A phenylalanine on a strand of the phage tail terminator protein from Zoogloea sp. marked the site for this nanobody, its ring part of a hydrophobic patch bordered by arginines and aspartates. Every structure and binding effect described here was predicted by computation, and none was measured.

The target sequence: MIPDLPSVVTARLRAECAVLRDVGSAAGLDAVEDHLAAVPAAYVIPLAERPTEPPTAAQFSQLVDVAVGVVVVVSNASAYGERDISELVAVRRAVFAALLSWVPEGCLQGFAFGGGCLIKLSNNLLWWQDDFVTNYQEVL

The starting nanobody: EVQLVESGGGLVQAGGSLRLFCAASGFTVSSSNMAWLRQAPGKRREWVALIESDGFIAYADSVKDRFTISRDNAKNTVSLQMNSLKPEDTAIYFCARPLGIFDWLWGQGTQVTVSS

The predicted pose of the binder on its target:
């Protein structure tokens, strides 16, 4: 049985990342923008599931890869023409410390990092998404 | 062909140091996210260190301040300097590159054994 990963990850981040003033989950990136309350913040969004090879011969079951995105939002302080990314770095490090190799309830492996990218720079905010992957066993 | 080959593992006394290397071929390390992971006998593979193409670096709490990840763009390698080694650091160490959300390139690993 798959856990509600966005909710599970949200709870983990609230418990482990004191640097975050707000943590939540959302159906997607557009919904995150609608709910921004305070920064630094992190929002967990579902990304993808992928069944992997093959189910066991004695039972119809399969290993399912599952990914969530963690969207961090920090102040985009641009003093003297240079971007100060120290807050982004500190927040991302806290998220990585909380999630990497941690096994969520209902999952079989610890989270692995799946990549990250800048989402946008607007309204004095920096939006960055890091992707995290784990897996679970699905009985068919 | 795209490959990662780890080297530099061995036997070392507790408190000692060791430097691991990961040689990459078929792609450029400087434009890639690269990671070190490890797997002790009977345990899950766990994250150790990450270096991103933009220079962001992160460490697992268990190795923070003892291990240093770096890359050498001229040699197209990633390395892991391991200081103040403890018996619990004994593991096979793997170099890895995320290729996509579900895809990773892995090396074969190099054994590190820390004796008490």
């Amino acid at each position: 049985m798959i856990p509600d990963l966005p909710s599970v990850v949200t709870a983990r981040l609230r418990a482990e990342c004191a640097v975050l003033r707000d943590v939540g989950s959302a159906a997607g990136l557009d919904a995150v923008e609608d709910h921004l309350a305070a920064v630094p913040a992190a929002y967990v969004i579902p990304l993808a599931e992928r069944p992997t090879e093959p189910p066991t011969a004695a039972q119809f079951s399969q290993l399912v890869d599952v990914a969530v995105g963690v969207v961090v939002v920090v102040s985009n302080a641009s003093a003297y023409g240079e971007r100060d990314i120290s807050e982004l770095v500190a927040v991302r490090r806290a998220v990585f410390a909380a999630l990497l190799s941690w096994v969520p309830e209902g999952c079989l492996q610890g989270f692995a990092f799946g990549g990250g990218c800048l989402i946008k720079l607007s309204n004095n905010l920096l939006w960055w998404q890091d992707d995290f992957v784990t897996n679970y066993q699905e009985v068919l | 062909e795209v490959q990662l080959v780890e080297s530099g593992g061995g036997l070392v006394q507790a408190g000692g140091s060791l430097r691991l290397f990961c040689a990459a071929s078929g792609f450029t390390v400087s434009s890639s996210n690269m990671a070190w992971l490890r797997q002790a006998p009977g345990k899950r593979r766990e994250w150790v260190a990450l270096i991103e193409s933009d220079g962001f670096i992160a460490y697992a709490d268990s190795v923070k301040d003892r291990f240093t990840i770096s890359r050498d763009n001229a040699k197209n390698t990633v390395s892991l300097q391991m200081n103040s080694l403890k018996p619990e650091d004994t593991a096979i160490y793997f170099c890895a590159r995320p290729l996509g959300i579900f895809d990773w390139l892995w090396g074969q690993g190099t054994q590190v054994t820390v004796s008490s």

Numbering runs sequentially along each chain, not by an antibody scheme. At the start, the binder's framework residues R44 and W47 met a target loop, CDR2 covered the target's R92, F96 and F113, and CDR3 lay across the strands near the target's R50. Each mutant was built on the best design so far, the incumbent.

With I101->A + D103->L in CDR3, the predicted interaction suffered. The binder's I101 had rested against the target's L47, A67 and D131, while D103 formed a salt bridge with the target's R50. The mutant could not be placed reliably, perhaps for want of the hydrophobic bulk, the charge, or both.

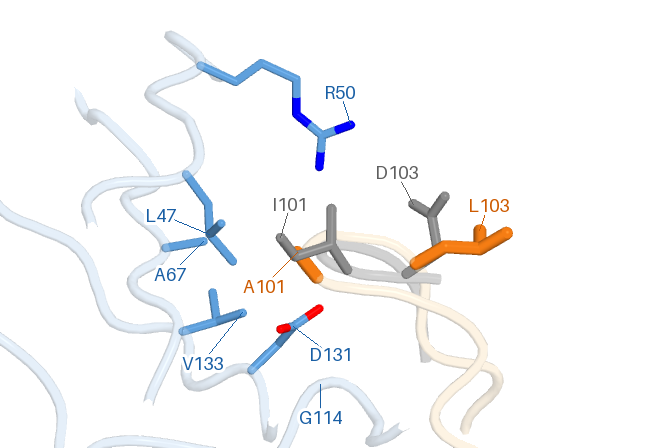
I101->A + D103->L, with old side chains in gray, new ones in orange, and target residues including L47, R50 and D131 in blue. Dashes in these pictures mark polar contacts in a single prediction; some don't hold up in repeat predictions, and the text doesn't count them.

A58->I + I101->M made for a worse predicted binder, with no dependable pose. CDR2's A58 had only grazed the target's R93 and F96. Isoleucine may have crowded that spot, or flexible methionine may have suited the target's strands less than a branched side chain did.

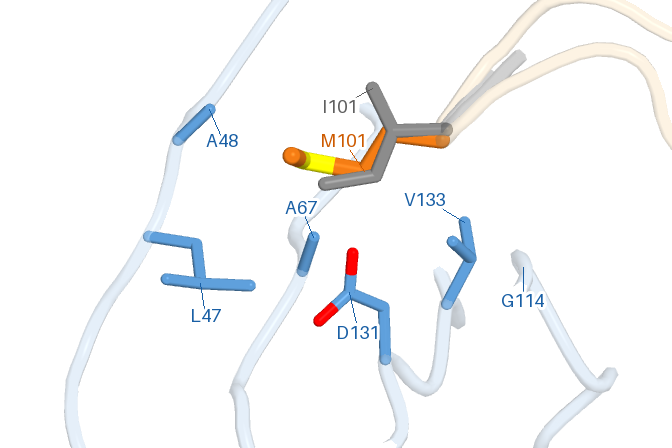
I101->M beside the target's L47, A67 and D131.

The F102->I mutant performed worse than the incumbent in the modelling, and its placement was uncertain. This CDR3 phenylalanine had spread over target strand residues including A48, R50, D65 and V133, with a backbone hydrogen bond to R50. Isoleucine is also hydrophobic, so the broad, flat shape of the ring probably mattered.

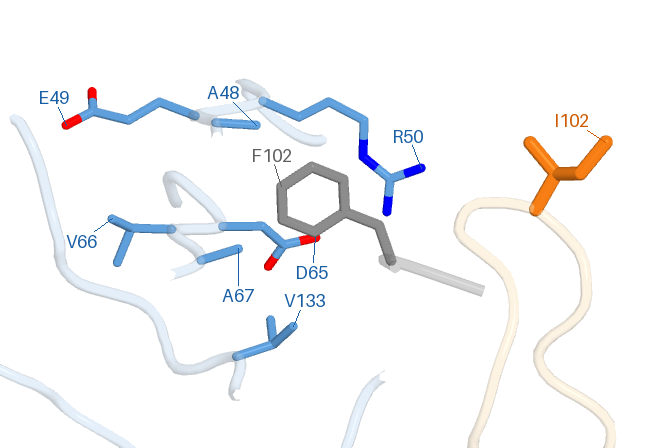
F102->I laid onto the earlier pose, near the target's A48, R50, D65 and V133.

With E52->K + F56->Q in CDR2, binding was expected to decrease. The binder's E52 had paired with the target's R92, and F56 had leaned on the helix carrying V89, R92, R93 and F96. No trustworthy pose emerged. Lysine might repel the arginine, and glutamine would offer less hydrophobic surface.

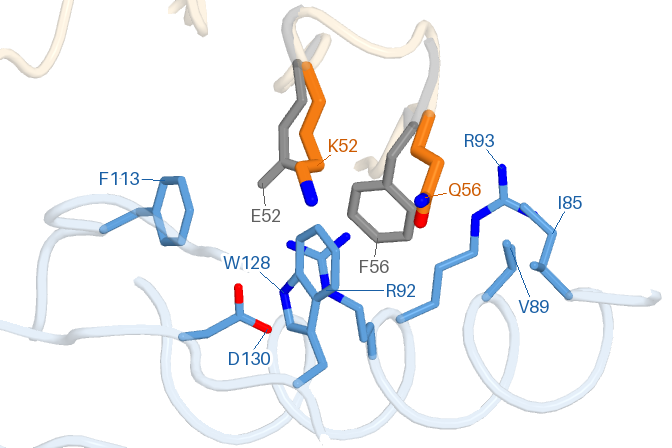
E52->K + F56->Q laid onto the earlier pose, near the target's V89, R92 and D130.

For L50->D + F102->I, predicted binding was lower and the pose unresolved. CDR2's L50 had touched the target's F96 and F113, rings that make poor partners for a carboxylate. Since F102->I had already lost alone, the cost of the aspartate remained unknown.

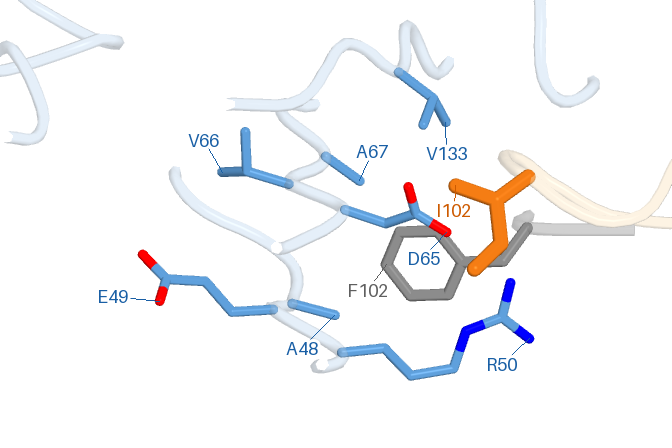
F102->I overlaid on the earlier pose, with the target's R50, D65 and V133.

Introducing I57->L + F102->S lowered computed binding and left no clear pose. CDR2's I57 had hydrogen-bonded to the target's R93 through its backbone, which leucine could also do. That made the exchange of the CDR3 ring for a small, polar serine the likelier cause.

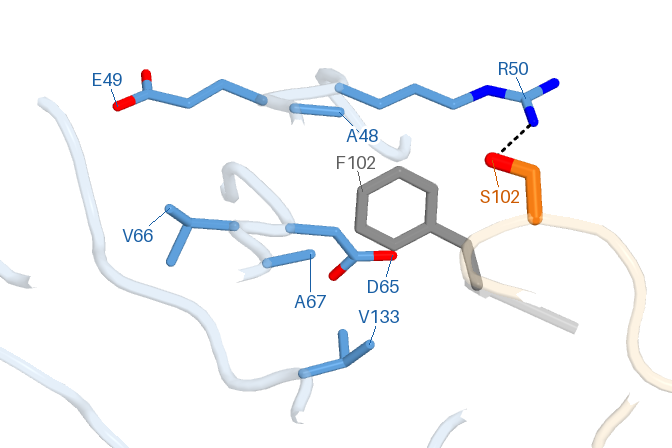
F102->S among the target's A48, R50, D65 and V133.

With F56->D + F102->Q, the modelled interaction suffered. The binder gave up the ring facing the target's helix and the ring covering its strands, and could not be positioned with confidence. Polar replacements presumably matched those surfaces poorly.

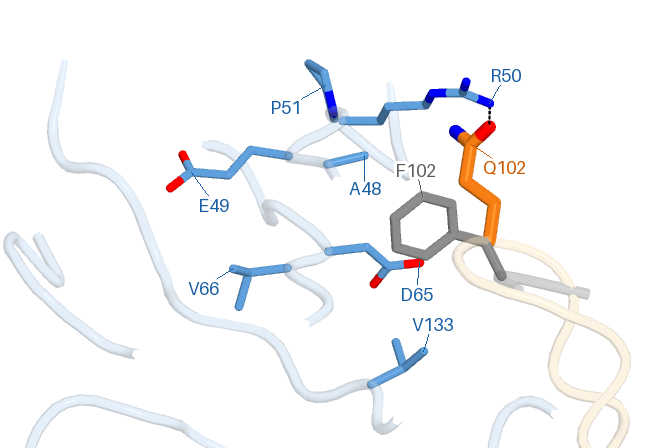
F102->Q near the target's R50, D65 and V133.

A58->G made for a weaker binder in the prediction, again without a settled pose. The alanine's faint contact with the target's R93 and F96 hardly explains this, though glycine may have loosened the CDR2 backbone.

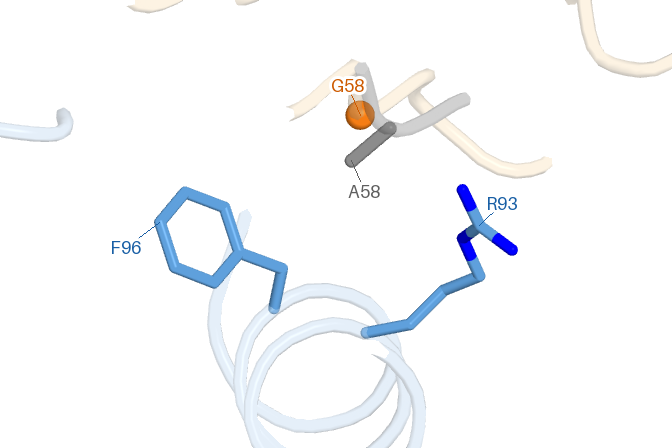
A58->G beside the target's R93 and F96.

The N33->D + F56->M mutant was predicted to perform far better than the incumbent, and replaced it. The binder's M56 kept contact with the target's V89 and F96 but let go of R92 and R93, while E52 slipped off the target's F113. In CDR1, D33 merely brushed the target's F113 and G115, as asparagine had.

These contacts do not account for so large a gain. Methionine may have fitted the helix more comfortably, or aspartate may have steadied the binder's loops, but neither was tested alone.

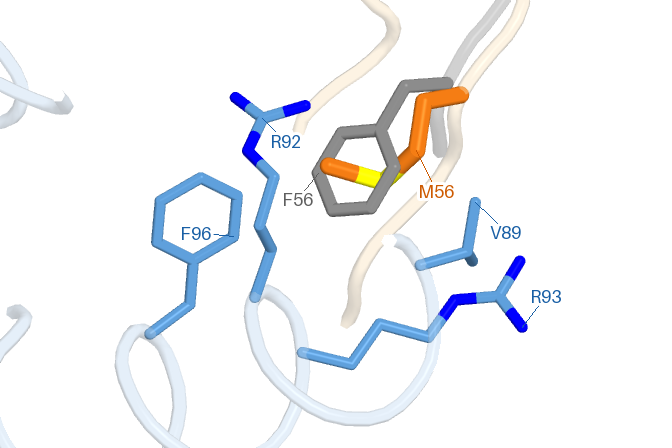
F56->M against the target's V89, R92, R93 and F96.

With D33->E + G100->Y, binding was expected to fall sharply, and no reliable pose was found. The binder's D33 had sat at the edge of the target's F113 and G115, and CDR3's G100 just reached the target's G114. Both substitutions added bulk where there may have been little room.

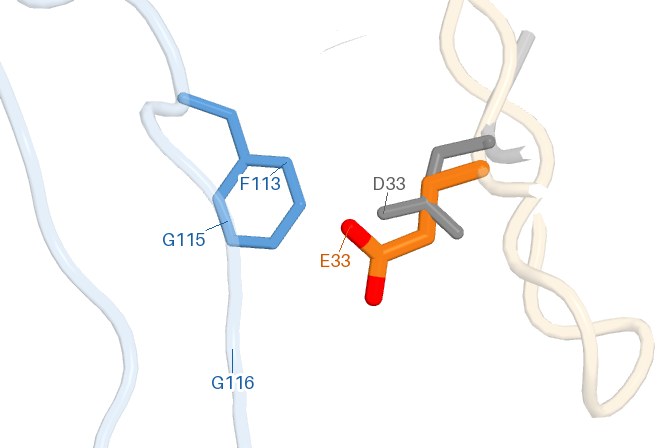
D33->E by the target's F113, G115 and G116.

For F102->H + W104->Y, computed binding was much lower and the placement doubtful. CDR3's W104 had lain against the target's A112 and F113. Both positions stayed aromatic, which suggests that ring size or hydrophobicity mattered for at least one of them.

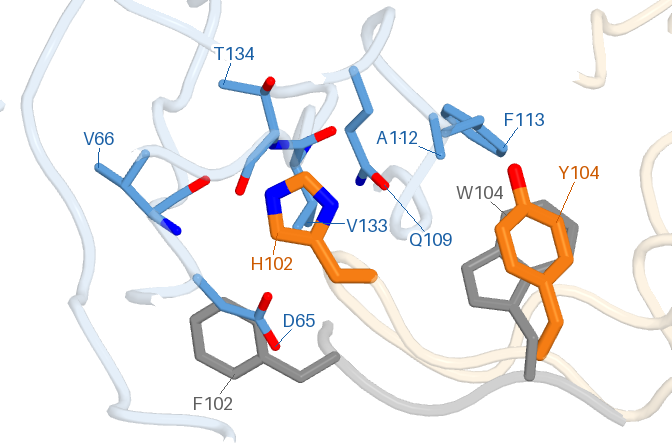
F102->H + W104->Y laid onto the earlier pose, near the target's D65, A112, F113 and V133.

Introducing P98->I raised predicted binding and gave a new incumbent. Where the CDR3 proline had skimmed the target's F113, isoleucine settled against F113 and G114. Elsewhere, the binder's E52 regained F113, I101 traded the target's L47 for G114, and F102 lost the target's E49 and V66. Fuller hydrophobic cover around F113 plausibly outweighed those losses.

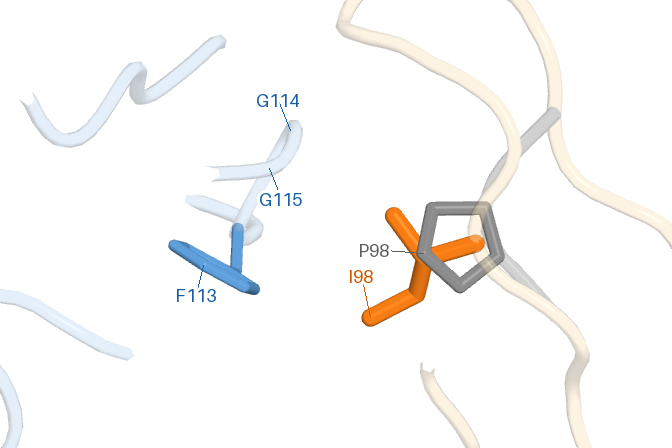
P98->I beside the target's F113, G114 and G115.

With D33->L + F102->A, the predicted interaction suffered badly, leaving no convincing pose. Alanine could hardly span the target's A48, R50, D65 and V133 as the ring had, although leucine near the target's F113 may have contributed too.

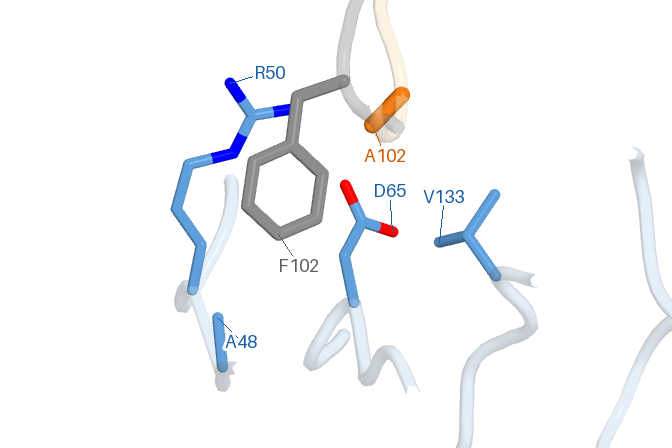
F102->A laid onto the earlier pose, with the target's A48, R50, D65 and V133.

I98->L + F102->D made for a far worse modelled binder, which adopted a different pose. The binder's L98 now met the target's S86 and V89, while D102 lay against the target's R83 and made a backbone hydrogen bond to S86. Losing the ring and bringing an acid near the target's D65 may have driven CDR3 off the strands.

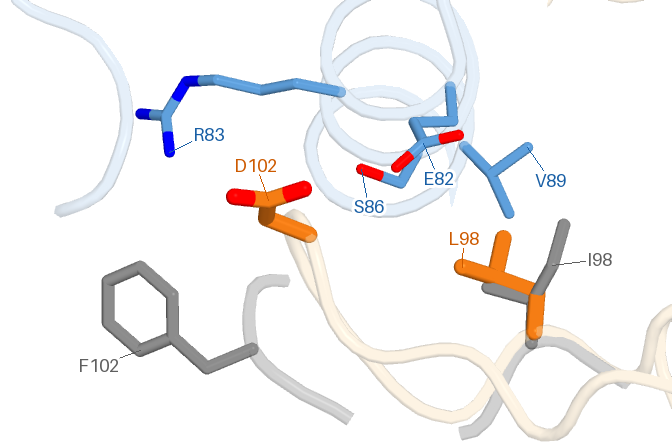
I98->L + F102->D, with the old binder laid onto the new pose near the target's R83, S86 and V89.

The L50->I + I101->V mutant outperformed the incumbent in the prediction, and both substitutions were carried forward. The binder's I50 held the target's F96 and F113, as leucine had. V101 kept the target's A67 and D131, released G114 and picked up F132 and V133. Compact, branched side chains may have fitted more snugly, but the credit could belong to either.

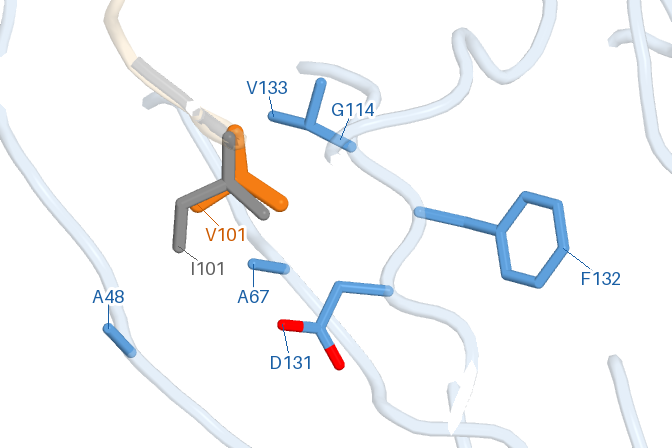
I101->V among the target's A67, D131, F132 and V133.

With I50->V + E52->Y, binding was expected to drop steeply, and the pose became uncertain. Valine shortened the side chain reaching toward the target's F96 and F113, while tyrosine removed the charge that paired with the target's R92. Either could have been costly.

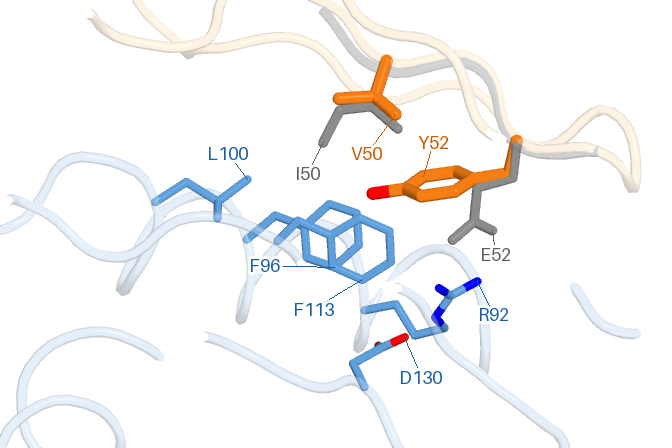
I50->V + E52->Y laid onto the earlier pose, near the target's R92, F96 and F113.

For D33->V + E52->I, predicted binding was far lower. Both new side chains touched the target's F113, but E52's salt bridge to the target's R92 was gone, and the binder's D54 paired with that arginine instead. The binder's W47 left the target's F96 for A112 and a hydrogen bond to the F111 backbone. In CDR3, V101 lost the target's F132, and W104 its hydrogen bond to the F113 backbone. The new contacts apparently did not repay the disruption.

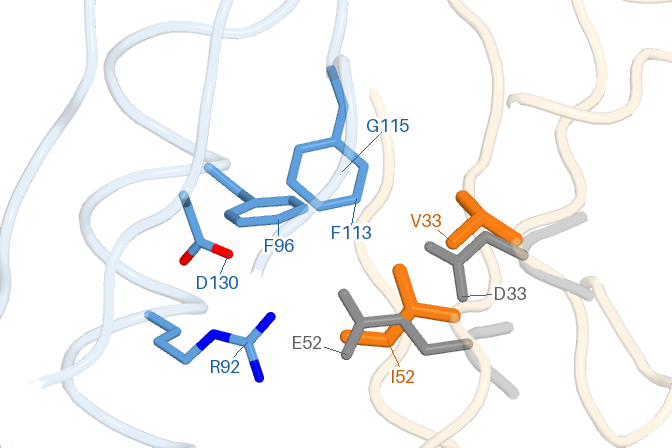
D33->V + E52->I near the target's R92, F96 and F113.

The best design overall was therefore the one carrying N33->D + L50->I + F56->M + P98->I + I101->V. It had a confidently modelled interface and was predicted to bind far better than the starting nanobody.

Its sequence: EVQLVESGGGLVQAGGSLRLFCAASGFTVSSSDMAWLRQAPGKRREWVAIIESDGMIAYADSVKDRFTISRDNAKNTVSLQMNSLKPEDTAIYFCARILGVFDWLWGQGTQVTVSS

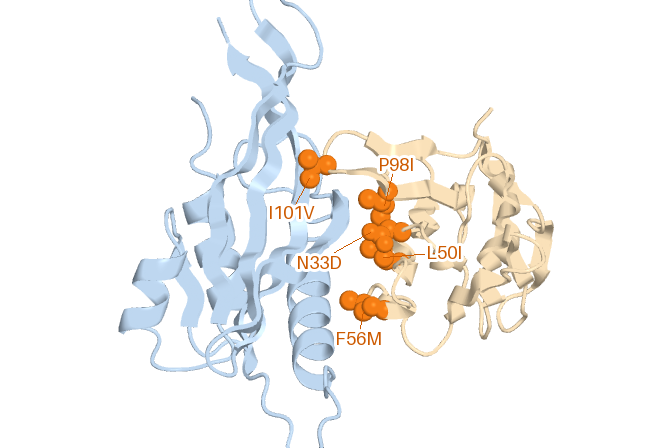
The final complex, with the target in pale blue, the binder in pale orange, and side chains changed from the start as orange spheres.

For this target, the predictions favored hydrophobic cover over F96 and F113, supplied by the binder's W47, I50, M56, I98 and W104. Isoleucine at 98 was the only gain traced to a single substitution. On the neighboring strands, they favored a small, branched residue at binder position 101 and phenylalanine at 102, where every mutant with a replacement fared worse. They also favored keeping the binder's E52 opposite the target's R92, and aspartate at binder position 33, though those positions were only changed alongside others.

The changes to avoid, by the same predictions, were removing the ring at 102 and putting glycine at 58. Less certainly, they also disfavored polar side chains at 50 or 56, loss of the acids at 52 or 103, and extra bulk at 33 or 100.